An antibody Fv against an MGMT family protein

The surface covered by the binder comprised a helix bearing acidic and aliphatic side chains, together with neighbouring loops, on an MGMT family protein from Desulfuromonadales. Binding was never measured; all structures and outcomes came from computational prediction.

Target sequence: MAEKKTGLLFQCIYTLVKQIPPGYVCSYGCLAQKVGCTARTVGFALSALPARNDVPWQRIVNSRGMISPRADGGRHQLQRDLLEIEGVCFDGTNRIDLIAHGWNFP

Starting Fv: VH: EVQLQQSGPELVKPGASVKMSCKASGYDFDSRLAHWVKQKPGQGLEWIGYIIPLFGTTKYNEKFKGKATLTSDKSSSTAYMELSSLTSEDSAVYYCARLPDEGYWGQGTLVTVSA VL: DIVMTQSPATLSVTPGDRVSLSCRASQSNPRREHWYRQKSHESPRLLIKYFRERTSGIPSRFSGSGSGSDFTLSINSVEPEDVGVYYCQNNTYDMVTFGSGTKLEIK

Predicted starting complex, target first:
């Protein structure tokens, strides 16, 4: 019962993340609000993704427009590479301008 | 010190395939994009695609789909590119690189397709 | 798809000249633009990232600027070691695009 609800919640999160186009980002908190869960739950869902997946997890950043240092391995470095090749810009303090790059779900 | 060491020049016949390598050192190879770029003699740079070694996932320039195949071996920190069905249009120097803002490039692998 | 148009194709100059190399992107995004120089028989080298930021070890005579879809690489006083081909590069939509190049020659 609880495992099935968790799976449905994670699928909802993944479906919304897939709607974020390249060159745009969304915060954990903003995505969580749209889904109706916590930012922590969004973080868990993204951490649960398998190595090969079609979810653009790199497009989720913290509310300051920064990459979370909690990514395991070298994933924060990979996230930056992926965002930069999509055309996301980082300023001198490693922040993304969320006005320029923030995604507003319809 | 970041280094991208590419395999040596290749002389191959039309219709054959060739596989070249790019060995990385001085950084976390698995967690960085490995890009490939083509340059025909006396011509400009043309992006082929990238691989993410951590996941084995790839992205290709549409022009190179079916021509180039990107793979990697995490245990040896090596990226590979295979070119199939070679023609004279494939004669070029091929670079591996870290893009976009790192700017590290391998020395290039010359491929010559000759009858 | 982004189209990158560079001009001129070739620029022949005298040492000490001030030069400007142009690049026009088909879409406007200043921070997605980068500049490389390739010397003869060498790999390209990143000079300017995010249209205006010199990378480590690049002399101050190199500068980048841009507005809208138009970007310029300027060399304040050309030196003989600046000979090479200059490429602009764009990162957009998970794609990399290079311009056609501008060859800088010394007379």
């Amino acid at each position: 019962m609880a495992e099935k609800k968790t799976g449905l919640l994670f699928q909802c999160i993944y479906t919304l993340v897939k709607q974020i186009p390249p060159g745009y980002v969304c915060s954990y908190g903003c995505l969580a609000q749209k889904v109706g869960c916590t930012a922590r739950t969004v973080g868990f869902a993204l951490s649960a993704l398998p190595a090969r997946n079609d979810v653009p997890w790199q497009r989720i950043v913290n509310s300051r427009g920064m990459i979370s240092p909690r990514a395991d391995g070298g994933r924060h470095q990979l996230q930056r590479d992926l965002l930069e090749i999509e055309g996301v810009c980082f300023d001198g303090t490693n922040r993304i301008d969320l006005i320029a790059h923030g995604w507003n779900f319809p | 010190e970041v280094q991208l060491q590419q395999s040596g020049p290749e002389l191959v016949k039309p219709g054959a395939s060739v596989k070249m390598s790019c060995k990385a050192s001085g950084y976390d190879f698995d967690s960085r994009l490995a890009h490939w770029v083509k340059q025909k003699p006396g011509q400009g740079l043309e992006w082929i695609g990238y691989i993410i070694p951590l996941f084995g996932t790839t992205k290709y320039n549409e022009k190179f789909k079916g021509k180039a195949t990107l793979t990697s071996d995490k245990s040896s920190s090596t990226a590979y590119m295979e070119l199939s069905s070679l023609t004279s249009e494939d004669s070029a120097v091929y670079y591996c690189a870290r893009l976009p803002d790192e700017g590290y490039w391998g020395q290039g692998t010359l491929v010559t397709v000759s009858a | 798809d982004i189209v990158m148009t560079q001009s001129p194709a070739t620029l022949s100059v005298t040492p000490g000249d001030r030069v400007s190399l142009s690049c026009r992107a088909s879409q406007s995004n200043p921070r997605r633009e980068h500049w490389y120089r390739q010397k003869s028989h060498e790999s390209p080298r990143l000079l300017i990232k995010y249209f205006r930021e010199r990378t480590s070890g690049i002399p101050s005579r190199f500068s980048g600027s841009g507005s809208g879809s138009d970007f310029t690489l300027s060399i304040n006083s050309v030196e003989p070691e600046d000979v090479g081909v200059y490429y602009c590069q764009n990162n957009t939509y998970d794609m990399v695009t290079f311009g056609s190049g501008t060859k800088l020659e010394i007379k």

Numbering is sequential along each chain. Binder residues are marked VH or VL, and unmarked residues belong to the target. Initially, VH lay against Leu78, Asp81 and Ile85 on the helix, while VL reached Glu84, Ile85 and the loop from Gly87 to Phe90. Each variant was built on and compared with the best design so far, called the parent.

The variant combining VH Leu54 to Tyr with VL Asn91 to Asp had far lower predicted affinity than the starting design. VH Leu54 had grazed Arg75 and Leu78, and VL Asn91 had rested on Ile85. No reliable complex emerged, leaving the cause open, although a new carboxylate near Glu84 may have been unfavourable.

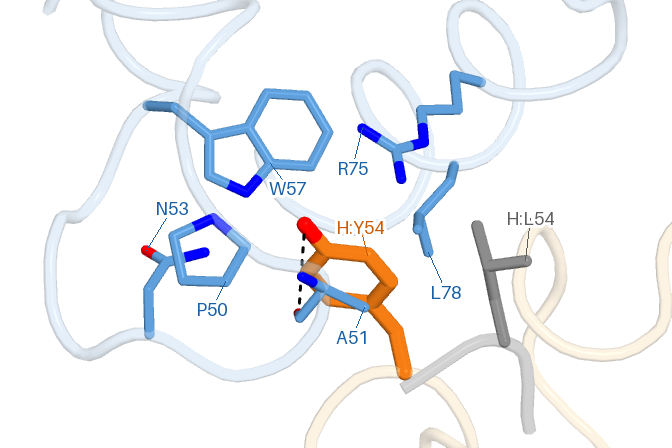
VH Leu54 to Tyr near Trp57, Arg75 and Leu78, with the old side chain gray, the new one orange and target residues blue. Here and below, any dashes link polar atoms that lie close in one sampled model; the text follows the consensus of the predictions, so the two can differ.

Together, VL Arg32 to Ser and VL Glu53 to Gln greatly strengthened predicted binding. The serine kept the arginine's packing on Gly87 but not its hydrogen bond. VL Glu53 had made no stable contact, whereas the glutamine bonded to the Phe90 backbone and lay against Asp91, and VL Tyr50 gained packing on Glu84, Cys89 and Phe90. Removing a negative charge near Asp91 plausibly helped, though neither substitution was tested alone. This variant became the parent.

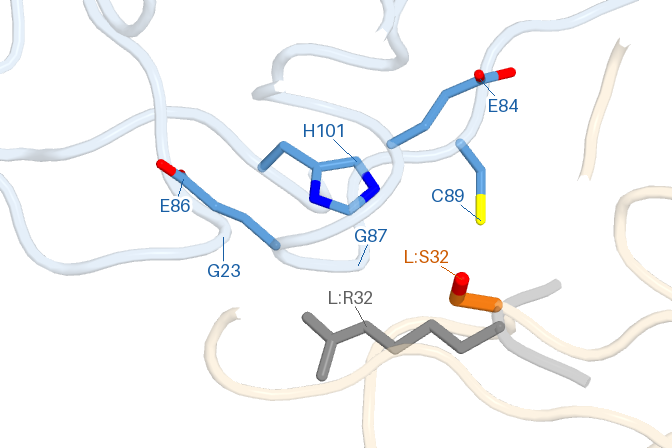
VL Arg32 to Ser near Glu86, Gly87 and Cys89.

With VH Pro100 to Phe and VL Pro30 to Arg, the modelled association improved. VH Pro100 had only brushed Glu84, but the phenyl ring covered Asp81, Glu84 and Ile85. The arginine kept the contact of VL Pro30 with His101, added packing on Tyr24, and hydrogen-bonded to Tyr24 and the Ala100 backbone. VH Asp101 lost both a salt bridge to Arg80 and a close approach to the like-charged Glu84. Either larger side chain could have helped by filling space, and both were carried forward.

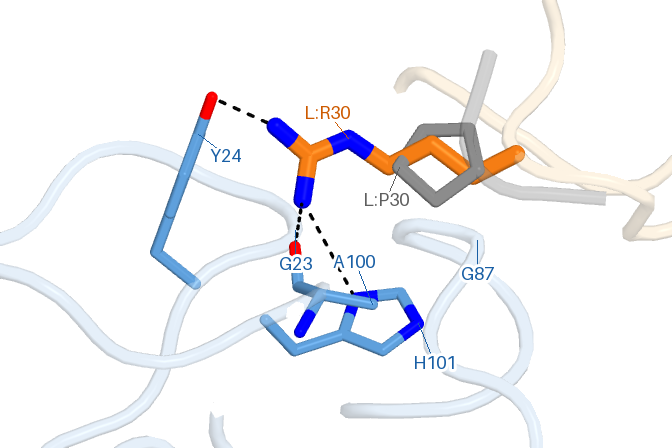
VL Pro30 to Arg near Tyr24, Ala100 and His101.

Predicted binding fell after VH Arg32 to Ser and VH Phe100 to Arg. VH Arg32 had packed on Gln77 and formed a salt bridge with Asp81, both of which the serine hardly reached. The new arginine supplied its own bridge to Asp81 but lacked the ring's contacts with Glu84 and Ile85. Relocating the charge apparently did not make up for the lost packing.

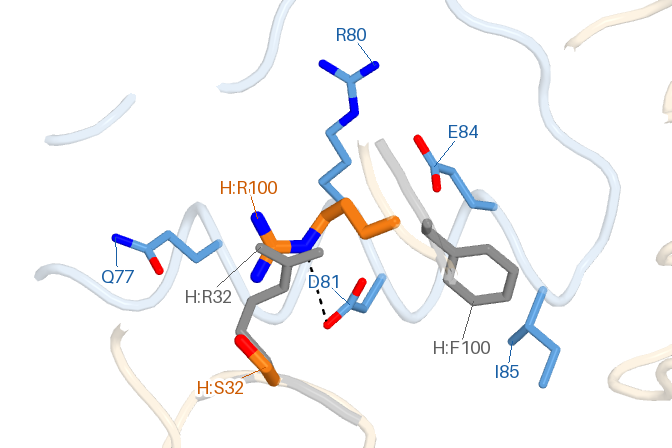
VH Phe100 to Arg and VH Arg32 to Ser near Gln77, Asp81, Glu84 and Ile85.

After VH Tyr50 to Lys and VL Asn91 to Asp, the binder was predicted to hold the target far more loosely than the parent did. Both original residues had packed on Ile85, and the asparagine had also bonded to the Glu84 backbone. The variant could not be placed with confidence. Surrounding a hydrophobic side chain with charges was probably costly.

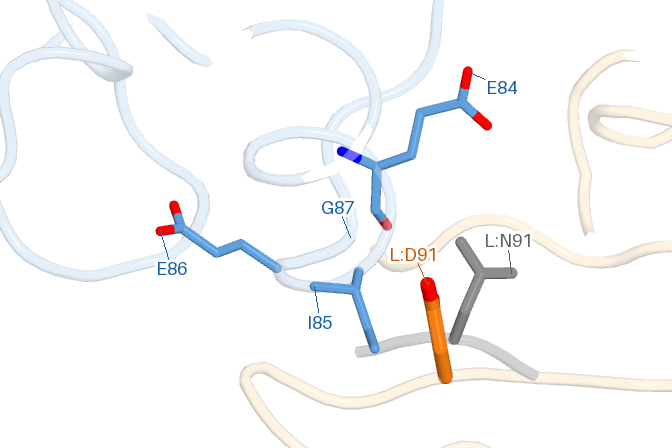
VL Asn91 to Asp, laid onto the parent's pose, near Glu84, Ile85 and Glu86.

The variant with VH Phe55 to Asp and VL Met95 to Ser roughly matched the parent in predicted affinity. The aspartate gave up the ring's packing on Ala51 and Leu78 but lay against Arg52 and preserved the main-chain hydrogen bond to it. VL residue 95 only skimmed Ile85 in either form. The ring thus seemed dispensable, but without a gain the parent was retained.

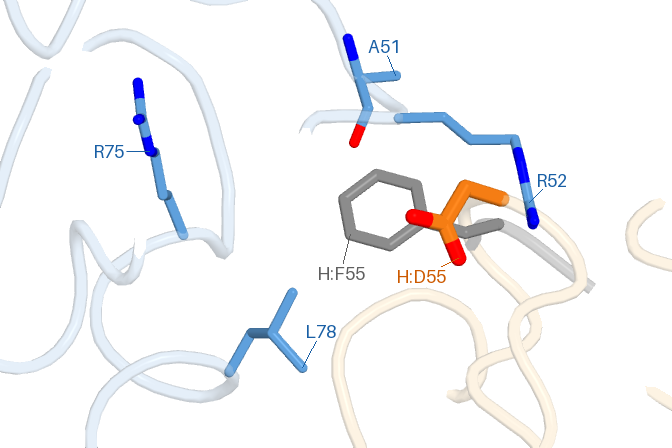
VH Phe55 to Asp near Ala51, Arg52 and Leu78.

For VL Gln53 to Leu with VL Thr92 to His, computed affinity was similar to the parent's. Leucine still packed on Asp91 but could not make the glutamine's hydrogen bond to Phe90, suggesting that this bond was not essential. The histidine, like the threonine, stayed at the fringe of Ile85 and Glu86.

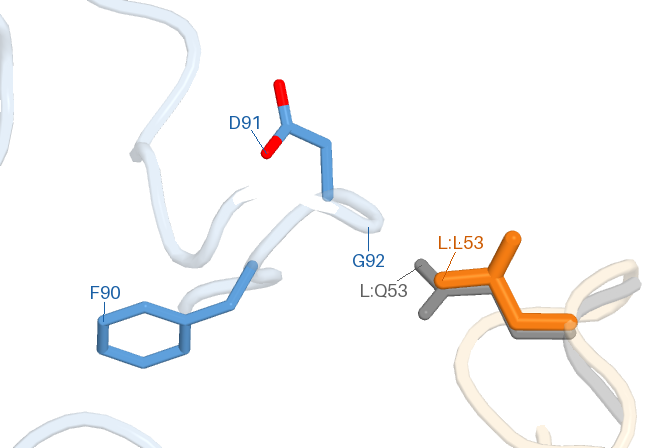
VL Gln53 to Leu near Phe90, Asp91 and Gly92.

Substituting VH Phe100 to Leu and VL Tyr50 to Trp left predicted binding much as it was. Leucine retained contact with Glu84 and Ile85, though not Asp81. Tryptophan lost the tyrosine's hydrogen bond to Glu84 and its contact with Phe90, but spread over Glu84, Gly87, Val88 and Cys89. Broader packing may have offset the missing bond.

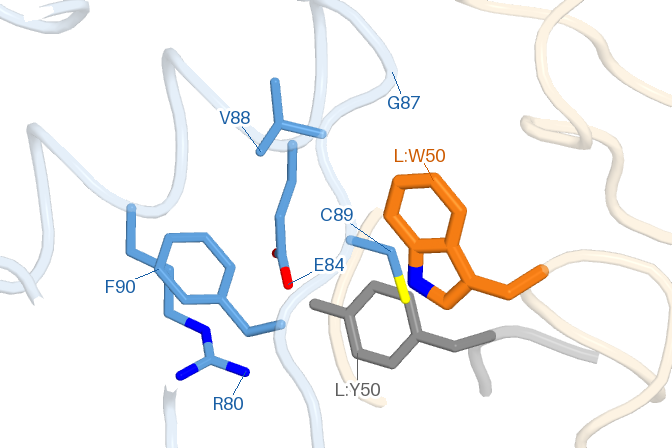
VL Tyr50 to Trp near Glu84, Val88, Cys89 and Phe90.

With VH Thr57 to Glu and VL Asn91 to Ala, the modelled association seemed to hold. VH residue 57 remained marginal to Arg52. Alanine lost the asparagine's hydrogen bonds to the target backbone yet still packed on Ile85. The amide therefore appeared unnecessary, which pointed to charge as the likelier difficulty with aspartate here.

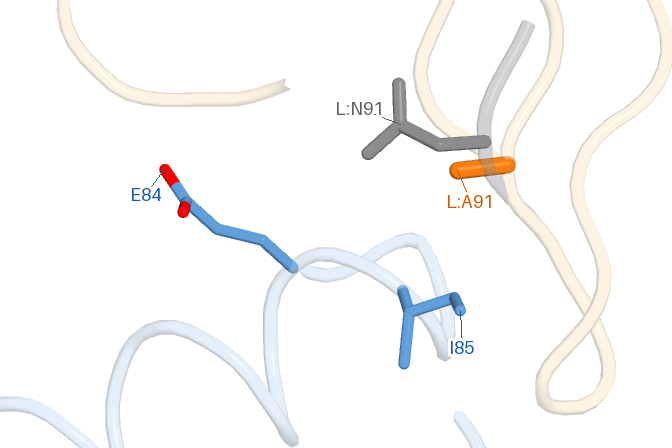
VL Asn91 to Ala near Glu84 and Ile85.

Predicted binding was sharply reduced after VH Arg32 to Glu and VL Ser32 to Met. The glutamate still lay against Gln77 and Asp81, but the salt bridge had given way to neighbouring negative charges. Methionine extended the serine's contact with Gly87 to Cys89. Repulsion from Asp81 was the more evident explanation, although the methionine could have contributed.

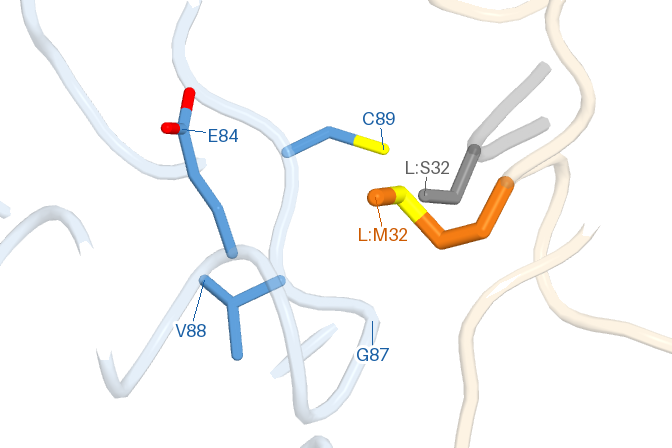
VL Ser32 to Met near Gly87, Val88 and Cys89.

After VH Asp101 to Tyr and VL Tyr93 to Trp, the binder was expected to hold on about as tightly as the parent. The aspartate had scarcely met Glu84, whereas the tyrosine packed on Arg80 and bonded to Glu84 through its main chain. VL residue 93 remained peripheral to Ile85 and Glu86. Elsewhere, VH Phe100 lost contact with Asp81, perhaps cancelling any benefit.

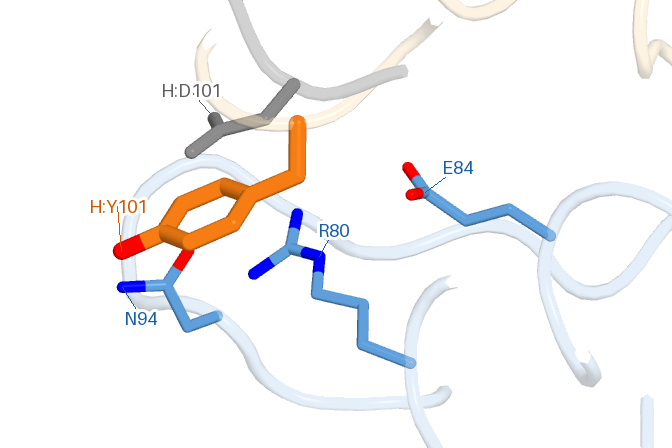
VH Asp101 to Tyr near Arg80, Glu84 and Asn94.

The pairing of VH Ser31 to His with VL Gln53 to Lys brought no clear change in predicted affinity. Histidine lost the serine's hydrogen bond to Gly74 but packed on Gly74 and Arg75 and kept the main-chain bond with Leu78. Lysine gave up the bond to Phe90 and only grazed Asp91 and Gly92. Its positive charge found no partner in Asp91.

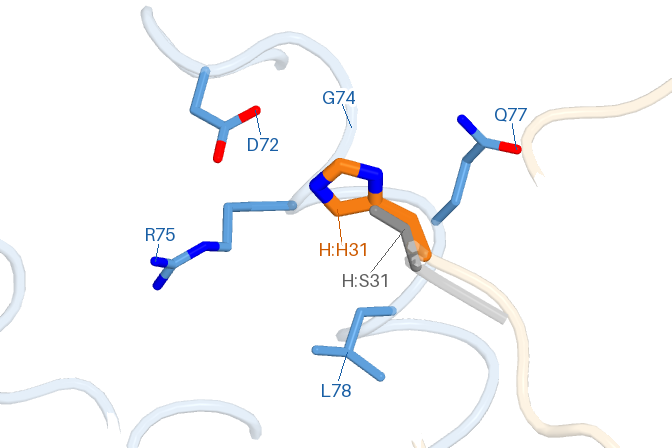
VH Ser31 to His near Gly74, Arg75 and Leu78.

The variant carrying VH Phe100 to Leu and VL Tyr93 to Asn also had a computed affinity close to the parent's. This time the leucine packed only on Glu84, while the asparagine, replacing a marginal tyrosine, made a backbone-to-backbone bond with Glu86. An aromatic ring did not seem obligatory at VH position 100.

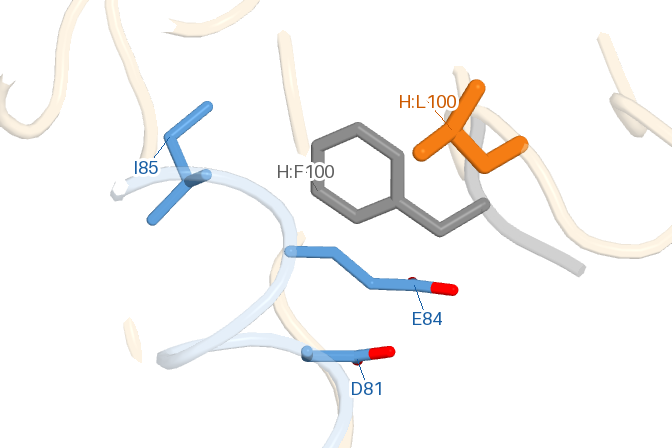
VH Phe100 to Leu near Asp81, Glu84 and Ile85.

Introducing VH Ser31 to Lys and VH Phe55 to Tyr had little effect on predicted binding. Lysine bonded to the Gly73 backbone in place of Gly74 and preserved the main-chain link to Leu78. Tyrosine reproduced the phenylalanine's contacts with Ala51, Arg52 and Leu78. Both positions probably tolerated variety because their main-chain bonds did not require a particular side chain.

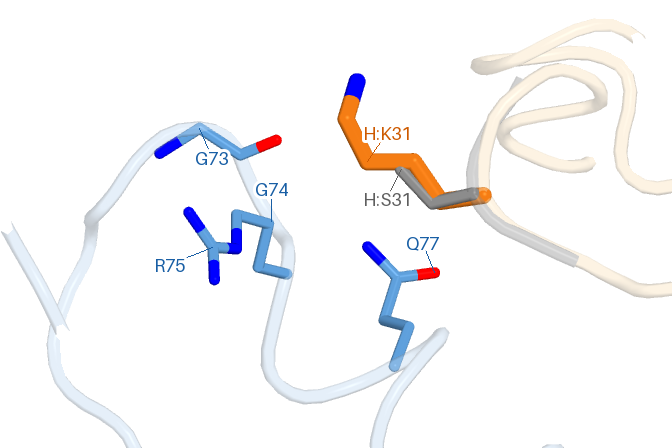
VH Ser31 to Lys near Gly73, Gly74 and Arg75.

With VH Arg32 to Asp and VL Ser32 to Pro, the modelled association deteriorated severely, and no dependable pose was found. An acid had replaced the salt-bridge partner of Asp81, while proline may have distorted the loop that rested on Gly87. Their effects could not be separated.

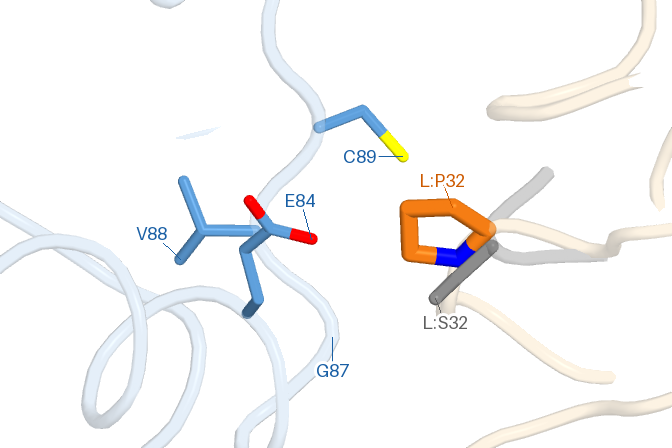
VL Ser32 to Pro, laid onto the parent's pose, near Glu84, Gly87 and Cys89.

Predicted binding dropped steeply after VH Asp28 to Thr and VH Tyr50 to Lys, with no credible complex to inspect. The aspartate had been only a glancing neighbour of Gly74 and Gln77, whereas the tyrosine had packed on Ile85. Both variants containing this lysine had fared badly, implicating the exchange of a ring for a charge beside Ile85.

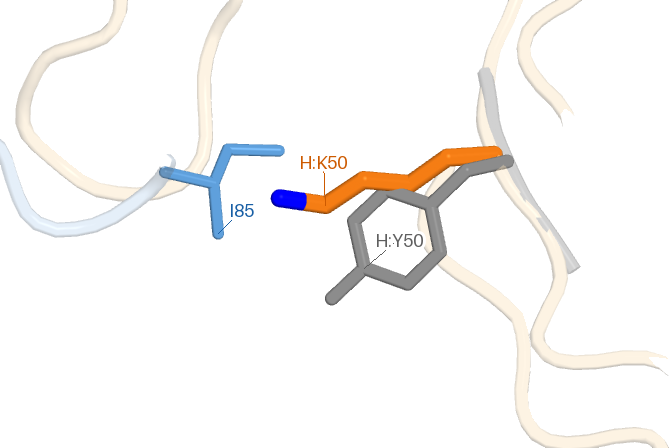
VH Tyr50 to Lys, laid onto the parent's pose, near Ile85.

After VH Arg32 to Asp and VL Arg30 to Ile, the predicted grip on the target was much looser than the parent's. The aspartate sat near Asp81, again replacing attraction with like charges. Isoleucine kept none of the contacts of VL Arg30, although VL Arg31 took over those with Tyr24 and His101. That partial rescue made the acid the stronger suspect.

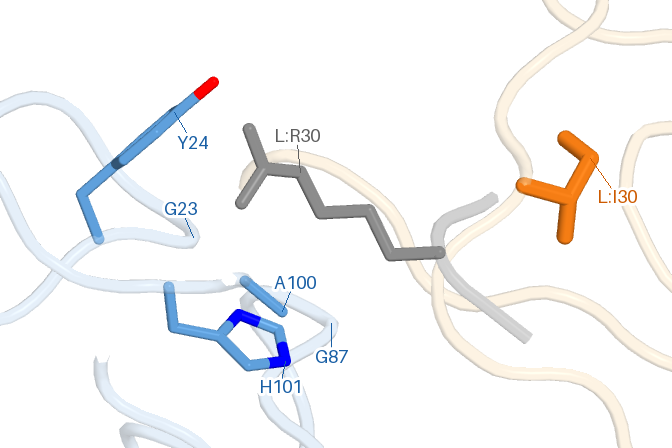
VL Arg30 to Ile near Tyr24, Ala100 and His101.

The variant with VL Asn91 to Glu and VL Val96 to Leu lost predicted affinity. Both new residues still packed on Ile85, but the glutamate lacked the asparagine's bonds to the Glu84 and Gly87 backbone. Since alanine had been tolerated without them, the added negative charge or extra bulk at either position was the likelier cause.

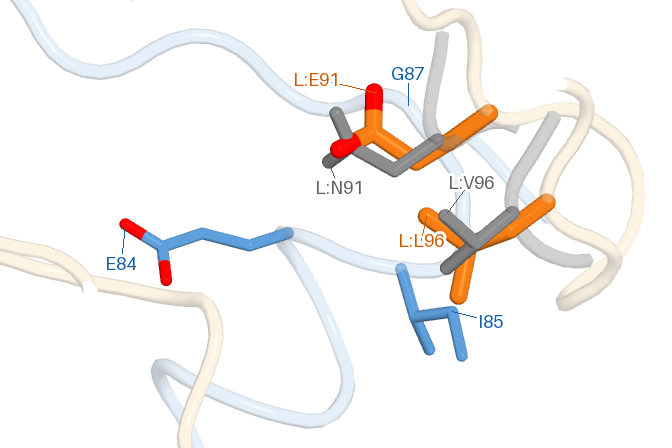
VL Asn91 to Glu and VL Val96 to Leu near Glu84, Ile85 and Gly87.

The best design overall was the parent carrying VL Arg32 to Ser, VL Glu53 to Gln, VH Pro100 to Phe and VL Pro30 to Arg. Its interface was modelled with confidence, and its predicted binding far exceeded that of the starting design.

Final Fv: VH: EVQLQQSGPELVKPGASVKMSCKASGYDFDSRLAHWVKQKPGQGLEWIGYIIPLFGTTKYNEKFKGKATLTSDKSSSTAYMELSSLTSEDSAVYYCARLFDEGYWGQGTLVTVSA VL: DIVMTQSPATLSVTPGDRVSLSCRASQSNRRSEHWYRQKSHESPRLLIKYFRQRTSGIPSRFSGSGSGSDFTLSINSVEPEDVGVYYCQNNTYDMVTFGSGTKLEIK

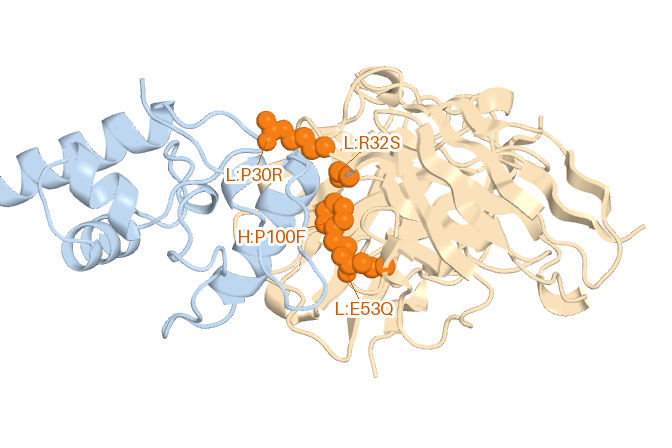
The final complex, with the target pale blue, the binder pale orange and side chains differing from the start as orange spheres.

The predictions favoured a binder that complemented the charge of Asp81 and enclosed Ile85. That meant arginine at VH position 32, tyrosine at VH 50, a hydrophobic side chain such as phenylalanine or leucine at VH 100, and a small neutral residue at VL 91, with VL Val96 alongside. Against the loop from Gly87 to Asp91, they favoured serine at VL 32, an aromatic ring at VL 50 and a non-acidic residue at VL 53, while arginine at VL 30 extended the interface to Tyr24 and His101. VH positions 31 and 55 and VL position 93 accepted varied chemistry. Because substitutions came in pairs, individual assignments remained inferences, but the recurring features to avoid were an acid at VH 32 facing Asp81, an acid at VL 91 near Glu84, and lysine at VH 50 beside Ile85.